User: This site on the bacterial DUF3795 domain-containing protein sets a phenylalanine and a methionine among lysines and arginines, so a binder has to cover a greasy patch with a charged rim. How does this 94-residue minibinder approach it?

Target: MRKKLNCWEFNNCGREKGGLLVKELGECPVPTEMKYDGQNDGKGAGRACWQLPDSNCLLKKSNTVKSCLDCQFYKRVQFEEKMNKSRIRKLIIKSDLVEA

Starting binder: SPEYDELEDVIYEFLRAKSRRSVRRILRQARRAQRSGDEDLIVFALDVLNFAIEDARRQGASSRIIRRLEDAFSRIAGSVTSPENKEDVREIVQ

A model of the two together, with the target as the first chain:
């Protein structure tokens, strides 16, 4: 079982609160955005960062990605969440059958 | 489990770069899942294939790559026997 990462942990951008690059590049709003806190089991918007257009994500600023939909972190979260939904659904069905 | 981990590894490689190696690795692991007879693993491999197909379409990958993945999906999906797993396969593609 692999640990779910927040975007700053996956990309190592250094812009999370207390990160090494905050002074140079500014603090990212993603880790402290409470509107999306807990989505996809993330801290703040850490696993929903594509929903914050004003985050100034370094991958978009550098043109490494043209859209968050092309981002490797986005794709990974989408895959992990799709597979988790399938697994959780199967576990619930299996538990109901055993108890009945 | 090592079989699920290997399928995850190959999809992550494919998502990074749609190279001949990454396509070959996905197809090999999907066939390995089919040969195992473990239908839970087979459904997971079908989820992996469908996710790869959708990403390849969105990123404009070659029609040859997409067709290879689609042909594998169709063949392996046809080998699923249990009614519950047949329903799971239908839900993969919506």
């Amino acid at each position: 079982m692999r640990k779910k990462l927040n975007c700053w942990e996956f990309n190592n951008c250094g812009r999370e609160k207390g990160g090494l690059l905050v002074k140079e590049l500014g603090e990212c709003p993603v880790p402290t955005e409470m509107k999306y806190d807990g989505q996809n089991d993330g801290k703040g918007a850490g696993r929903a960062c594509w929903q914050l257009p004003d985050s100034n994500c370094l991958l978009k600023k550098s043109n490494t990605v043209k859209s968050c939909l092309d981002c490797q972190f986005y794709k990974r979260v989408q895959f992990e969440e799709k597979m988790n939904k399938s697994r959780i659904r199967k576990l619930i069905i299996k538990s109901d059958l055993v108890e009945a | 489990s090592p079989e699920y981990d290997e399928l995850e590894d190959v999809i992550y490689e494919f998502l990074r770069a749609k190279s001949r190696r990454s396509v070959r690795r996905i197809l090999r692991q999907a066939r390995r899942a089919q040969r195992s007879g473990d239908e839970d693993l087979i459904v997971f491999a079908l989820d992996v294939l469908n996710f790869a197909i959708e990403d390849a379409r969105r990123q404009g990958a070659s029609s040859r790559i997409i067709r290879r993945l689609e042909d594998a999906f169709s063949r392996i999906a046809g080998s699923v026997t249990s009614p519950e797993n047949k329903e799971d396969v239908r839900e993969i593609v919506q």

Model: The structures are modelled, so read every binding effect as a prediction, not a measurement. Binder I11 and Y12 on helix 1 and V48 and F51 on helix 3 surround target F79, while binder F44 and D47 rest against target M83. Around them, binder acids pair with target R2, K75, R89 and K90.

User: Does D40K+F51M+E91D reduce the binder's affinity for the target?

Model: Yes, the predicted reduction is large. Binder D40 and E91 originally form salt bridges with target K90 and R89 respectively, and binder F51 lies against target Q78 and F79. The mutant cannot be placed reliably on the target. Charge reversal opposite a lysine and loss of an aromatic ring are both plausible causes. The starting design remains the current lead.

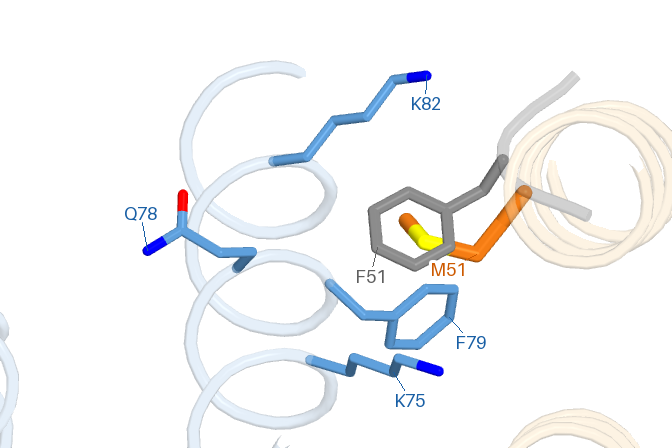
F51M with target K75, Q78, F79 and K82, showing the old side chain in gray, the new one in orange and target residues in blue. Here and below, any dashes link polar atoms that lie close in one sampled model; some don't hold up in repeat predictions, and the text doesn't count them.

User: What does Y12F+D47N+D88E do to affinity?

Model: It raises the predicted affinity, and this mutant becomes the current lead. Binder F12 lacks the hydroxyl but still covers target R76 and F79. Binder N47 stays against target M83, where a neutral amide may be easier to bury than an acid. On helix 5, binder E88 hydrogen bonds to target S86, replacing the aspartate's salt bridges to target R89 and K90. All three mutations carry forward, with their separate contributions unresolved.

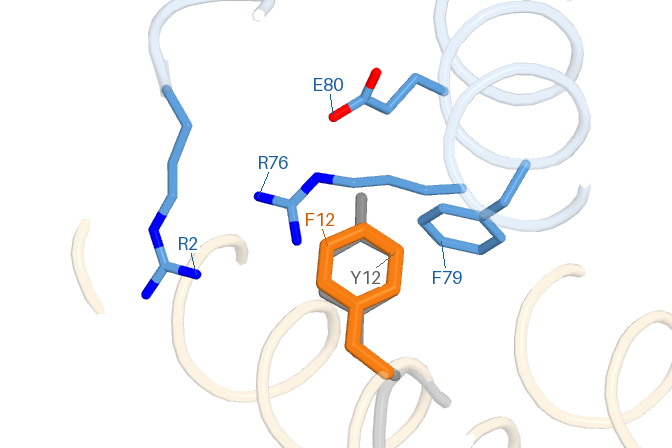
Y12F with target R2, R76, F79 and E80.

User: Would A30V hurt how this binder sticks to the target?

Model: No, it is predicted to have no real effect. Binder position 30 is on helix 2, and neither alanine nor the bulkier valine keeps a contact with the target. The current lead retains alanine.

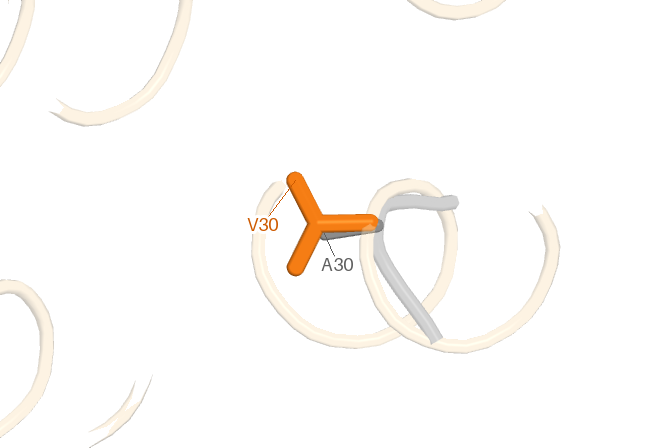
A30V, with no target residue near enough to draw.

User: After S74E, how well does it bind?

Model: About as well as before, by prediction. An extra acid might seem suited to a basic site, but this helix 4 position has no lasting target partner as serine or glutamate. The mutation is not kept.

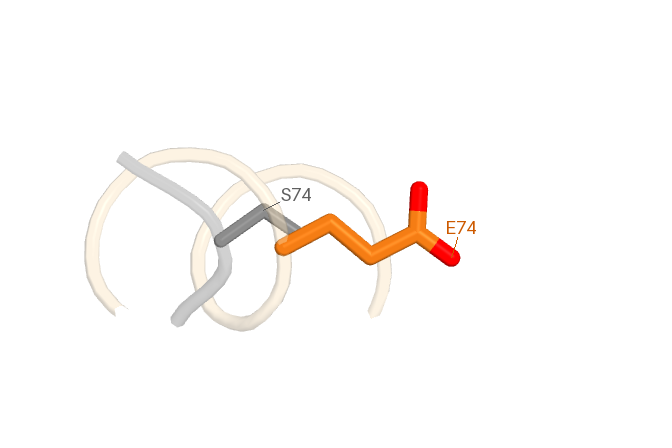
S74E, with no target residue within drawing range.

User: Does F12Y reduce affinity?

Model: No, predicted affinity stays about level, and the current lead keeps F12. Either ring lies against target R76 and F79. Elsewhere, binder E84 reaches target I93 and binder E88 pairs with target R89, without net benefit. This reversion suggests that the earlier gain owes little to removing the hydroxyl.

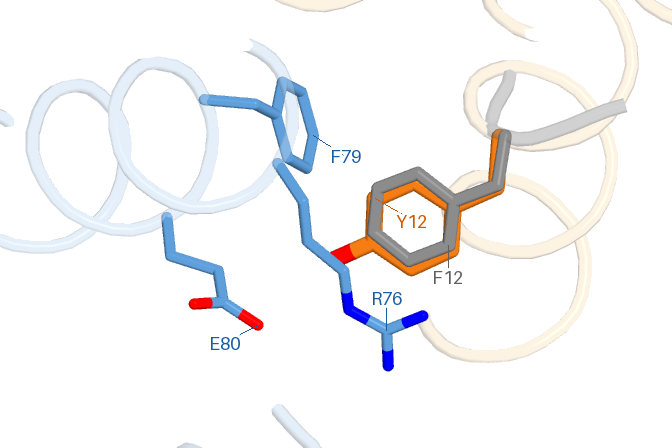
F12Y with target R76, F79 and E80.

User: What does E8A+F12W+F44Y do to binding?

Model: It lowers the predicted affinity, so the current lead stands. On helix 1, binder A8 gives up the glutamate's glancing contacts with target R2 and F79, while binder W12 still covers target R76 and F79. Binder F44 touches both target F79 and M83, but tyrosine keeps only the methionine. The backbone hydrogen bond from binder R16 to target Q72 also goes. The enlarged aromatic side chains may fit less well, though the alanine could contribute.

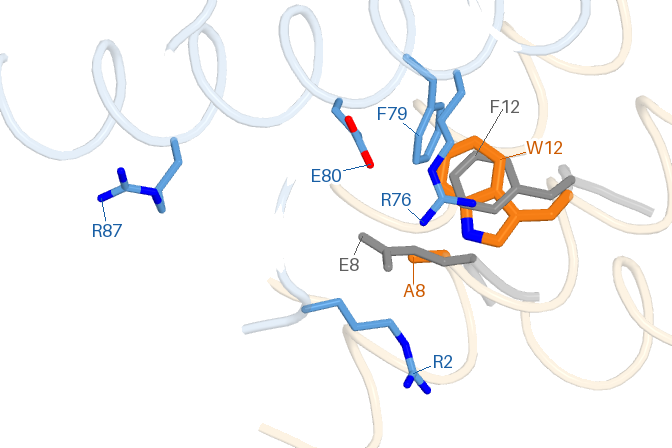
F12W and E8A with target R2, R76, F79, E80 and R87.

User: Would F12K hurt binding?

Model: Yes, it is predicted to hurt badly. Binder F12 sits against target R76 and F79, and with lysine there, no dependable bound arrangement emerges. The likely reason is that a flat, nonpolar surface gives way to a flexible positive side chain beside an arginine. Here the loss belongs to a single mutation, and the current lead keeps F12.

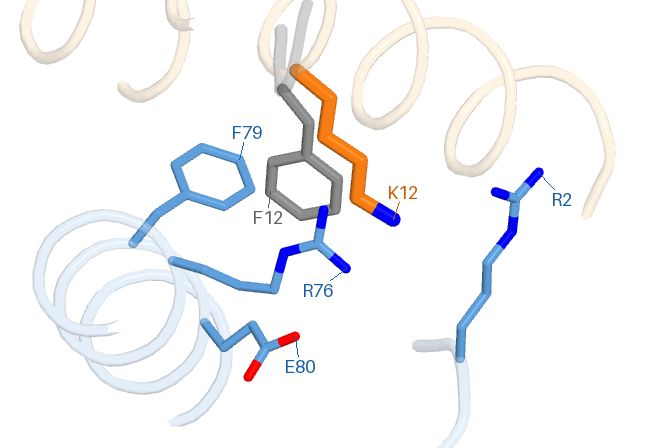
F12K with target R2, R76, F79 and E80.

User: After D5H+D9E+D55S, how well does the binder hold on?

Model: Much less well in the prediction, so the mutant is dropped. On helix 1, binder E9 preserves the salt bridge to target R2, but binder H5 offers that arginine only a hydrogen bond in place of packing and charge pairing. On helix 3, binder S55 hardly reaches target K75, the aspartate's salt-bridge partner, and binder Q59 loses its hydrogen bond to target D70. Removing acids that face basic residues plausibly explains the loss.

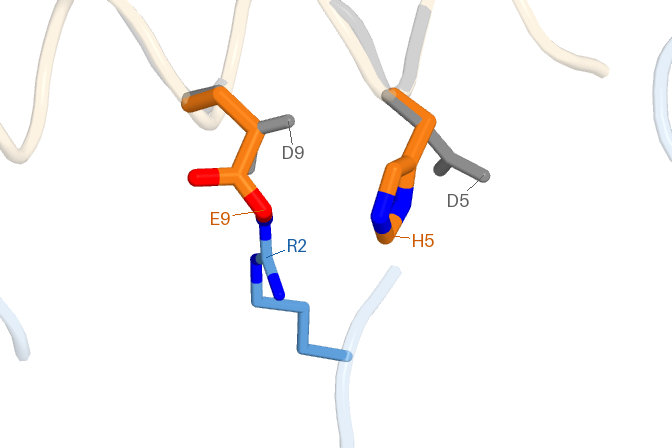
D5H and D9E with target R2, the old binder superimposed on the new pose.

User: Does N47F reduce affinity?

Model: No, computed affinity is essentially unchanged. Binder N47 touches target M83, whereas phenylalanine also reaches target F79, K82 and I88. Binder S1 and Y4 gain contacts with target D96 and I92 respectively. However, binder E3 approaches the like-charged target E99, and binder D40, E88 and E91 lose their links to target K90, S86 and R89. Gains and losses may cancel, and the current lead keeps N47.

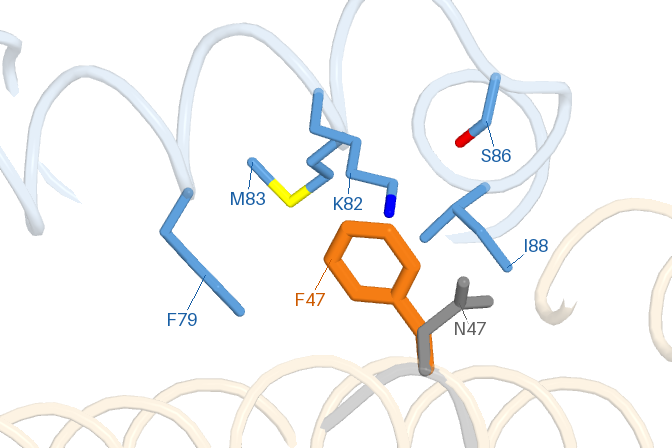
N47F with target F79, K82, M83, S86 and I88, the old binder superimposed on the new pose.

User: What does F12Y+L15H+F51I do to affinity?

Model: It lowers it sharply in the prediction, leaving the current lead in place. Binder L15, on helix 1, normally leans on target K75 and makes a backbone hydrogen bond to target Q72, while binder F12 and F51 both touch target F79. The mutant has no trustworthy docking to compare. Since F12Y alone is tolerated, suspicion falls on the more polar histidine, the loss of the ring at binder position 51, or both.

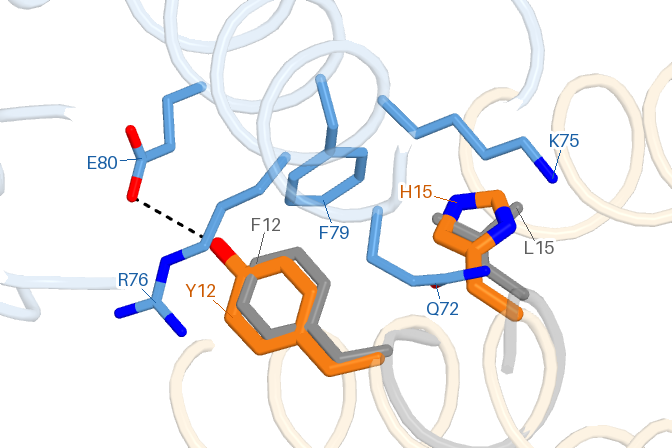
F12Y and L15H with target Q72, K75, R76, F79 and E80.

User: Would D5P+E8D+L15K hurt how it sticks?

Model: Yes, a severe loss is predicted, and nothing carries forward. In the current lead, binder D5 pairs with target R2, binder E8 grazes target R2 and F79, and binder L15 meets target Q72 and K75. The mutant's placement is too uncertain to assign contacts. Proline may disturb helix 1, and the new lysine may repel target K75.

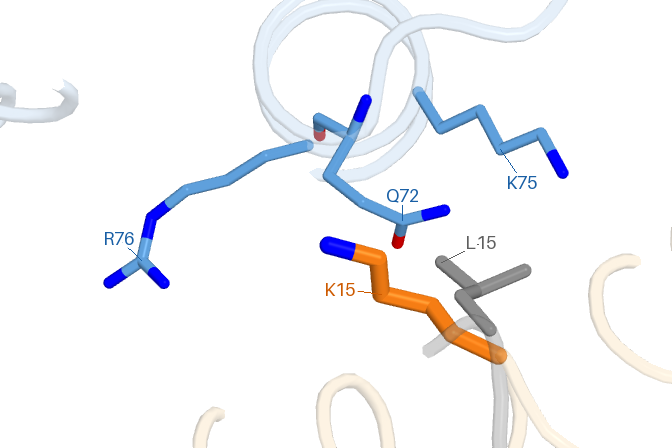
L15K with target Q72, K75 and R76, the mutant superimposed on the earlier design's pose.

User: After E88N, how well does it bind?

Model: It is expected to bind about as well as before. Binder position 88 exchanges its hydrogen bond to target S86 for packing against target K90. Binder N47 takes up a bond to that serine, and binder E84 touches target L97. This edge seems to accept alternative contacts. The current lead keeps E88.

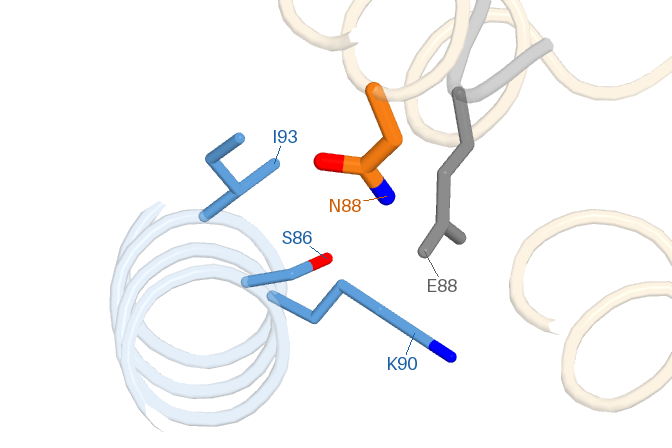
E88N with target S86, K90 and I93.

User: Does E54D reduce affinity?

Model: No, the prediction leaves it about where it is. Binder E54, on helix 3, only brushes target K82, and the shorter aspartate has no persistent contact, so there is apparently little to lose. The current lead is unchanged.

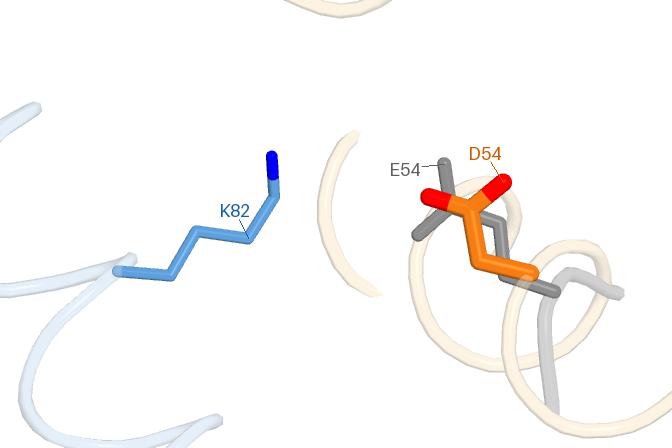
E54D with target K82.

User: What does S1W+E8Q+L15M do to affinity?

Model: It lowers the modelled affinity, and the mutant is set aside. Binder position 1, in the terminal loop, has no stable target contact either way. Binder Q8 settles against target M1 and F79, where glutamate makes only faint contacts, and binder M15 retains the leucine's interactions with target Q72 and K75. These contacts do not explain the decline.

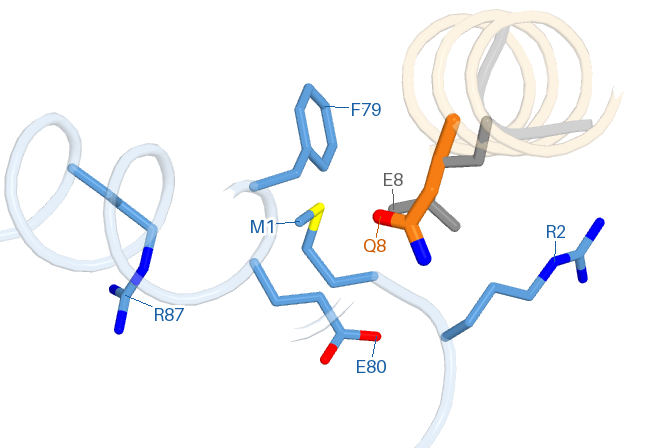
E8Q with target M1, R2, F79, E80 and R87.

User: Would D5N+E8Y+F12L hurt binding?

Model: Yes, it is predicted to hurt, so the current lead holds. Binder Y8 gains packing against target R2, F79 and E80, with a hydrogen bond to the last. But binder N5 loses the salt bridge to target R2, and binder L12 leaves target F79, though it keeps target R76 and adds a backbone hydrogen bond to target Q72. Binder D40 and E88 also release target K90 and S86. The new contacts seem insufficient to repay those losses.

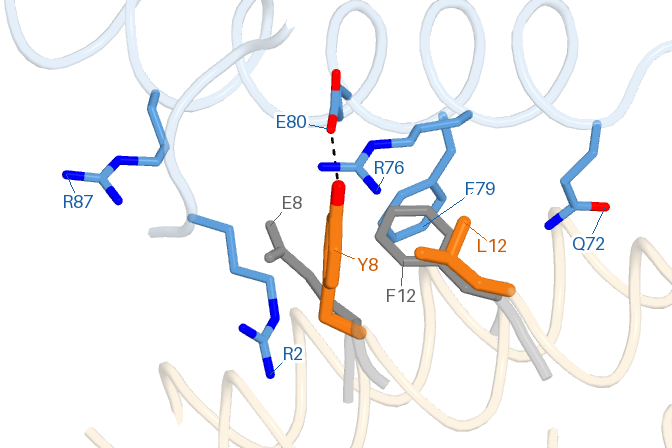
E8Y and F12L with target R2, Q72, R76, F79, E80 and R87.

User: After I11L, how well does it bind?

Model: Better than before, according to the prediction, and this mutant becomes the current lead. Both isomers touch target F79 from helix 1. Binder F51 now also reaches target K75, while binder R16 loses its backbone hydrogen bond to target Q72. Leucine branches farther from the backbone and generally favors helices more than isoleucine, which may let this patch settle more comfortably.

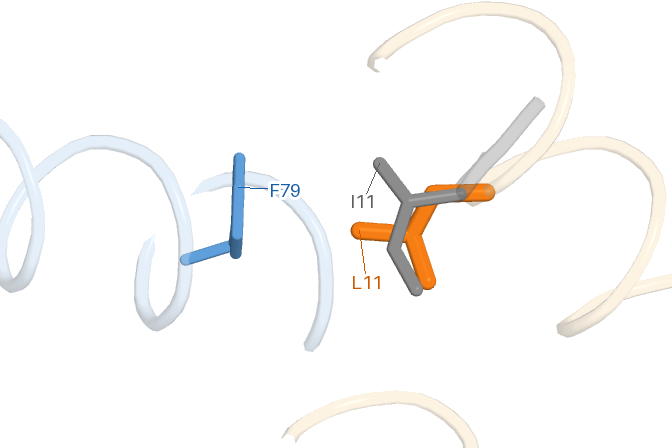
I11L with target F79.

User: Does P83E reduce affinity?

Model: No, predicted affinity holds steady. Replacing proline changes both backbone freedom and charge, but neither residue at this helix 5 position consistently meets the target. The current lead keeps proline.

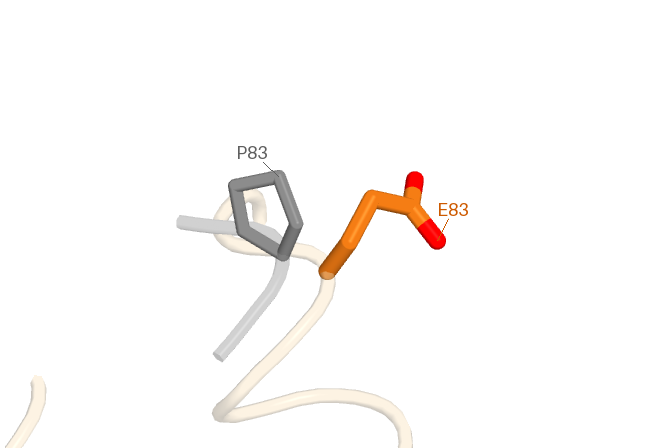
P83E, with no target residue close enough to show.

User: What does Q59S do to affinity?

Model: Nothing meaningful is predicted. Binder Q59, on helix 3, hydrogen bonds to target D70, and the shorter serine has no regular partner. That bond may be worth little because water can satisfy the same groups. The mutation is not adopted.

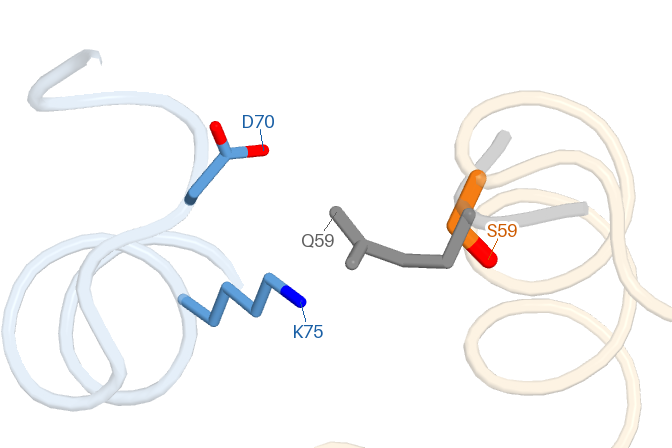
Q59S with target D70 and K75.

User: Which design comes out best overall?

Model: The one carrying I11L+Y12F+D47N+D88E. It is predicted to bind far better than the starting design, with a confidently modelled interface.

Final binder: SPEYDELEDVLFEFLRAKSRRSVRRILRQARRAQRSGDEDLIVFALNVLNFAIEDARRQGASSRIIRRLEDAFSRIAGSVTSPENKEEVREIVQ

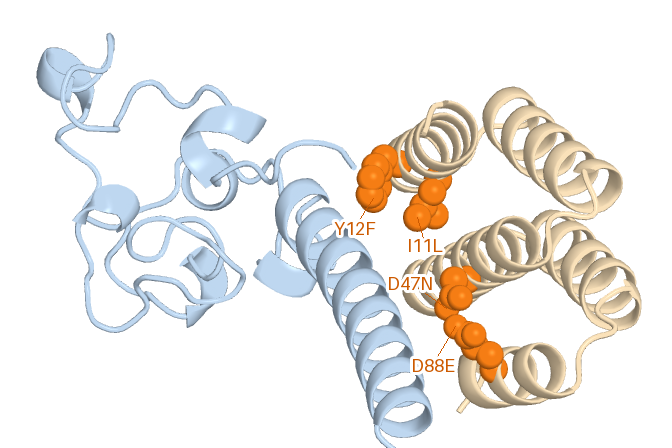
The whole final complex, with the target in pale blue, the binder in pale orange and side chains that differ from the start as orange spheres.

User: What does this target want from a binder?

Model: The predictions favor a nonpolar cradle for target F79, built from binder L11, F12, F44, V48 and F51, with binder L15 alongside against target K75. Single mutations support leucine over isoleucine at binder position 11, and phenylalanine or tyrosine at 12. Facing target M83, binder position 47 accepts asparagine or phenylalanine, both uncharged.

At the rim, they favor acids opposite bases: binder D5 and D9 at target R2, binder D55 at target K75, and binder D40 at target K90. That advice rests on modelled contacts and combined mutations, so each pair's worth is uncertain. Binder positions 54, 59 and 88 tolerate the single replacements tried, and changes away from the interface bring no predicted gain.

The clearest thing to avoid is lysine at binder position 12. Combined mutants also argue for caution with tryptophan or leucine there, with replacing binder L15, F44 or F51, and with removing the acids at binder positions 5, 40 and 55. Added contacts do not by themselves raise predicted affinity, especially when existing packing or charge pairs are lost along the way.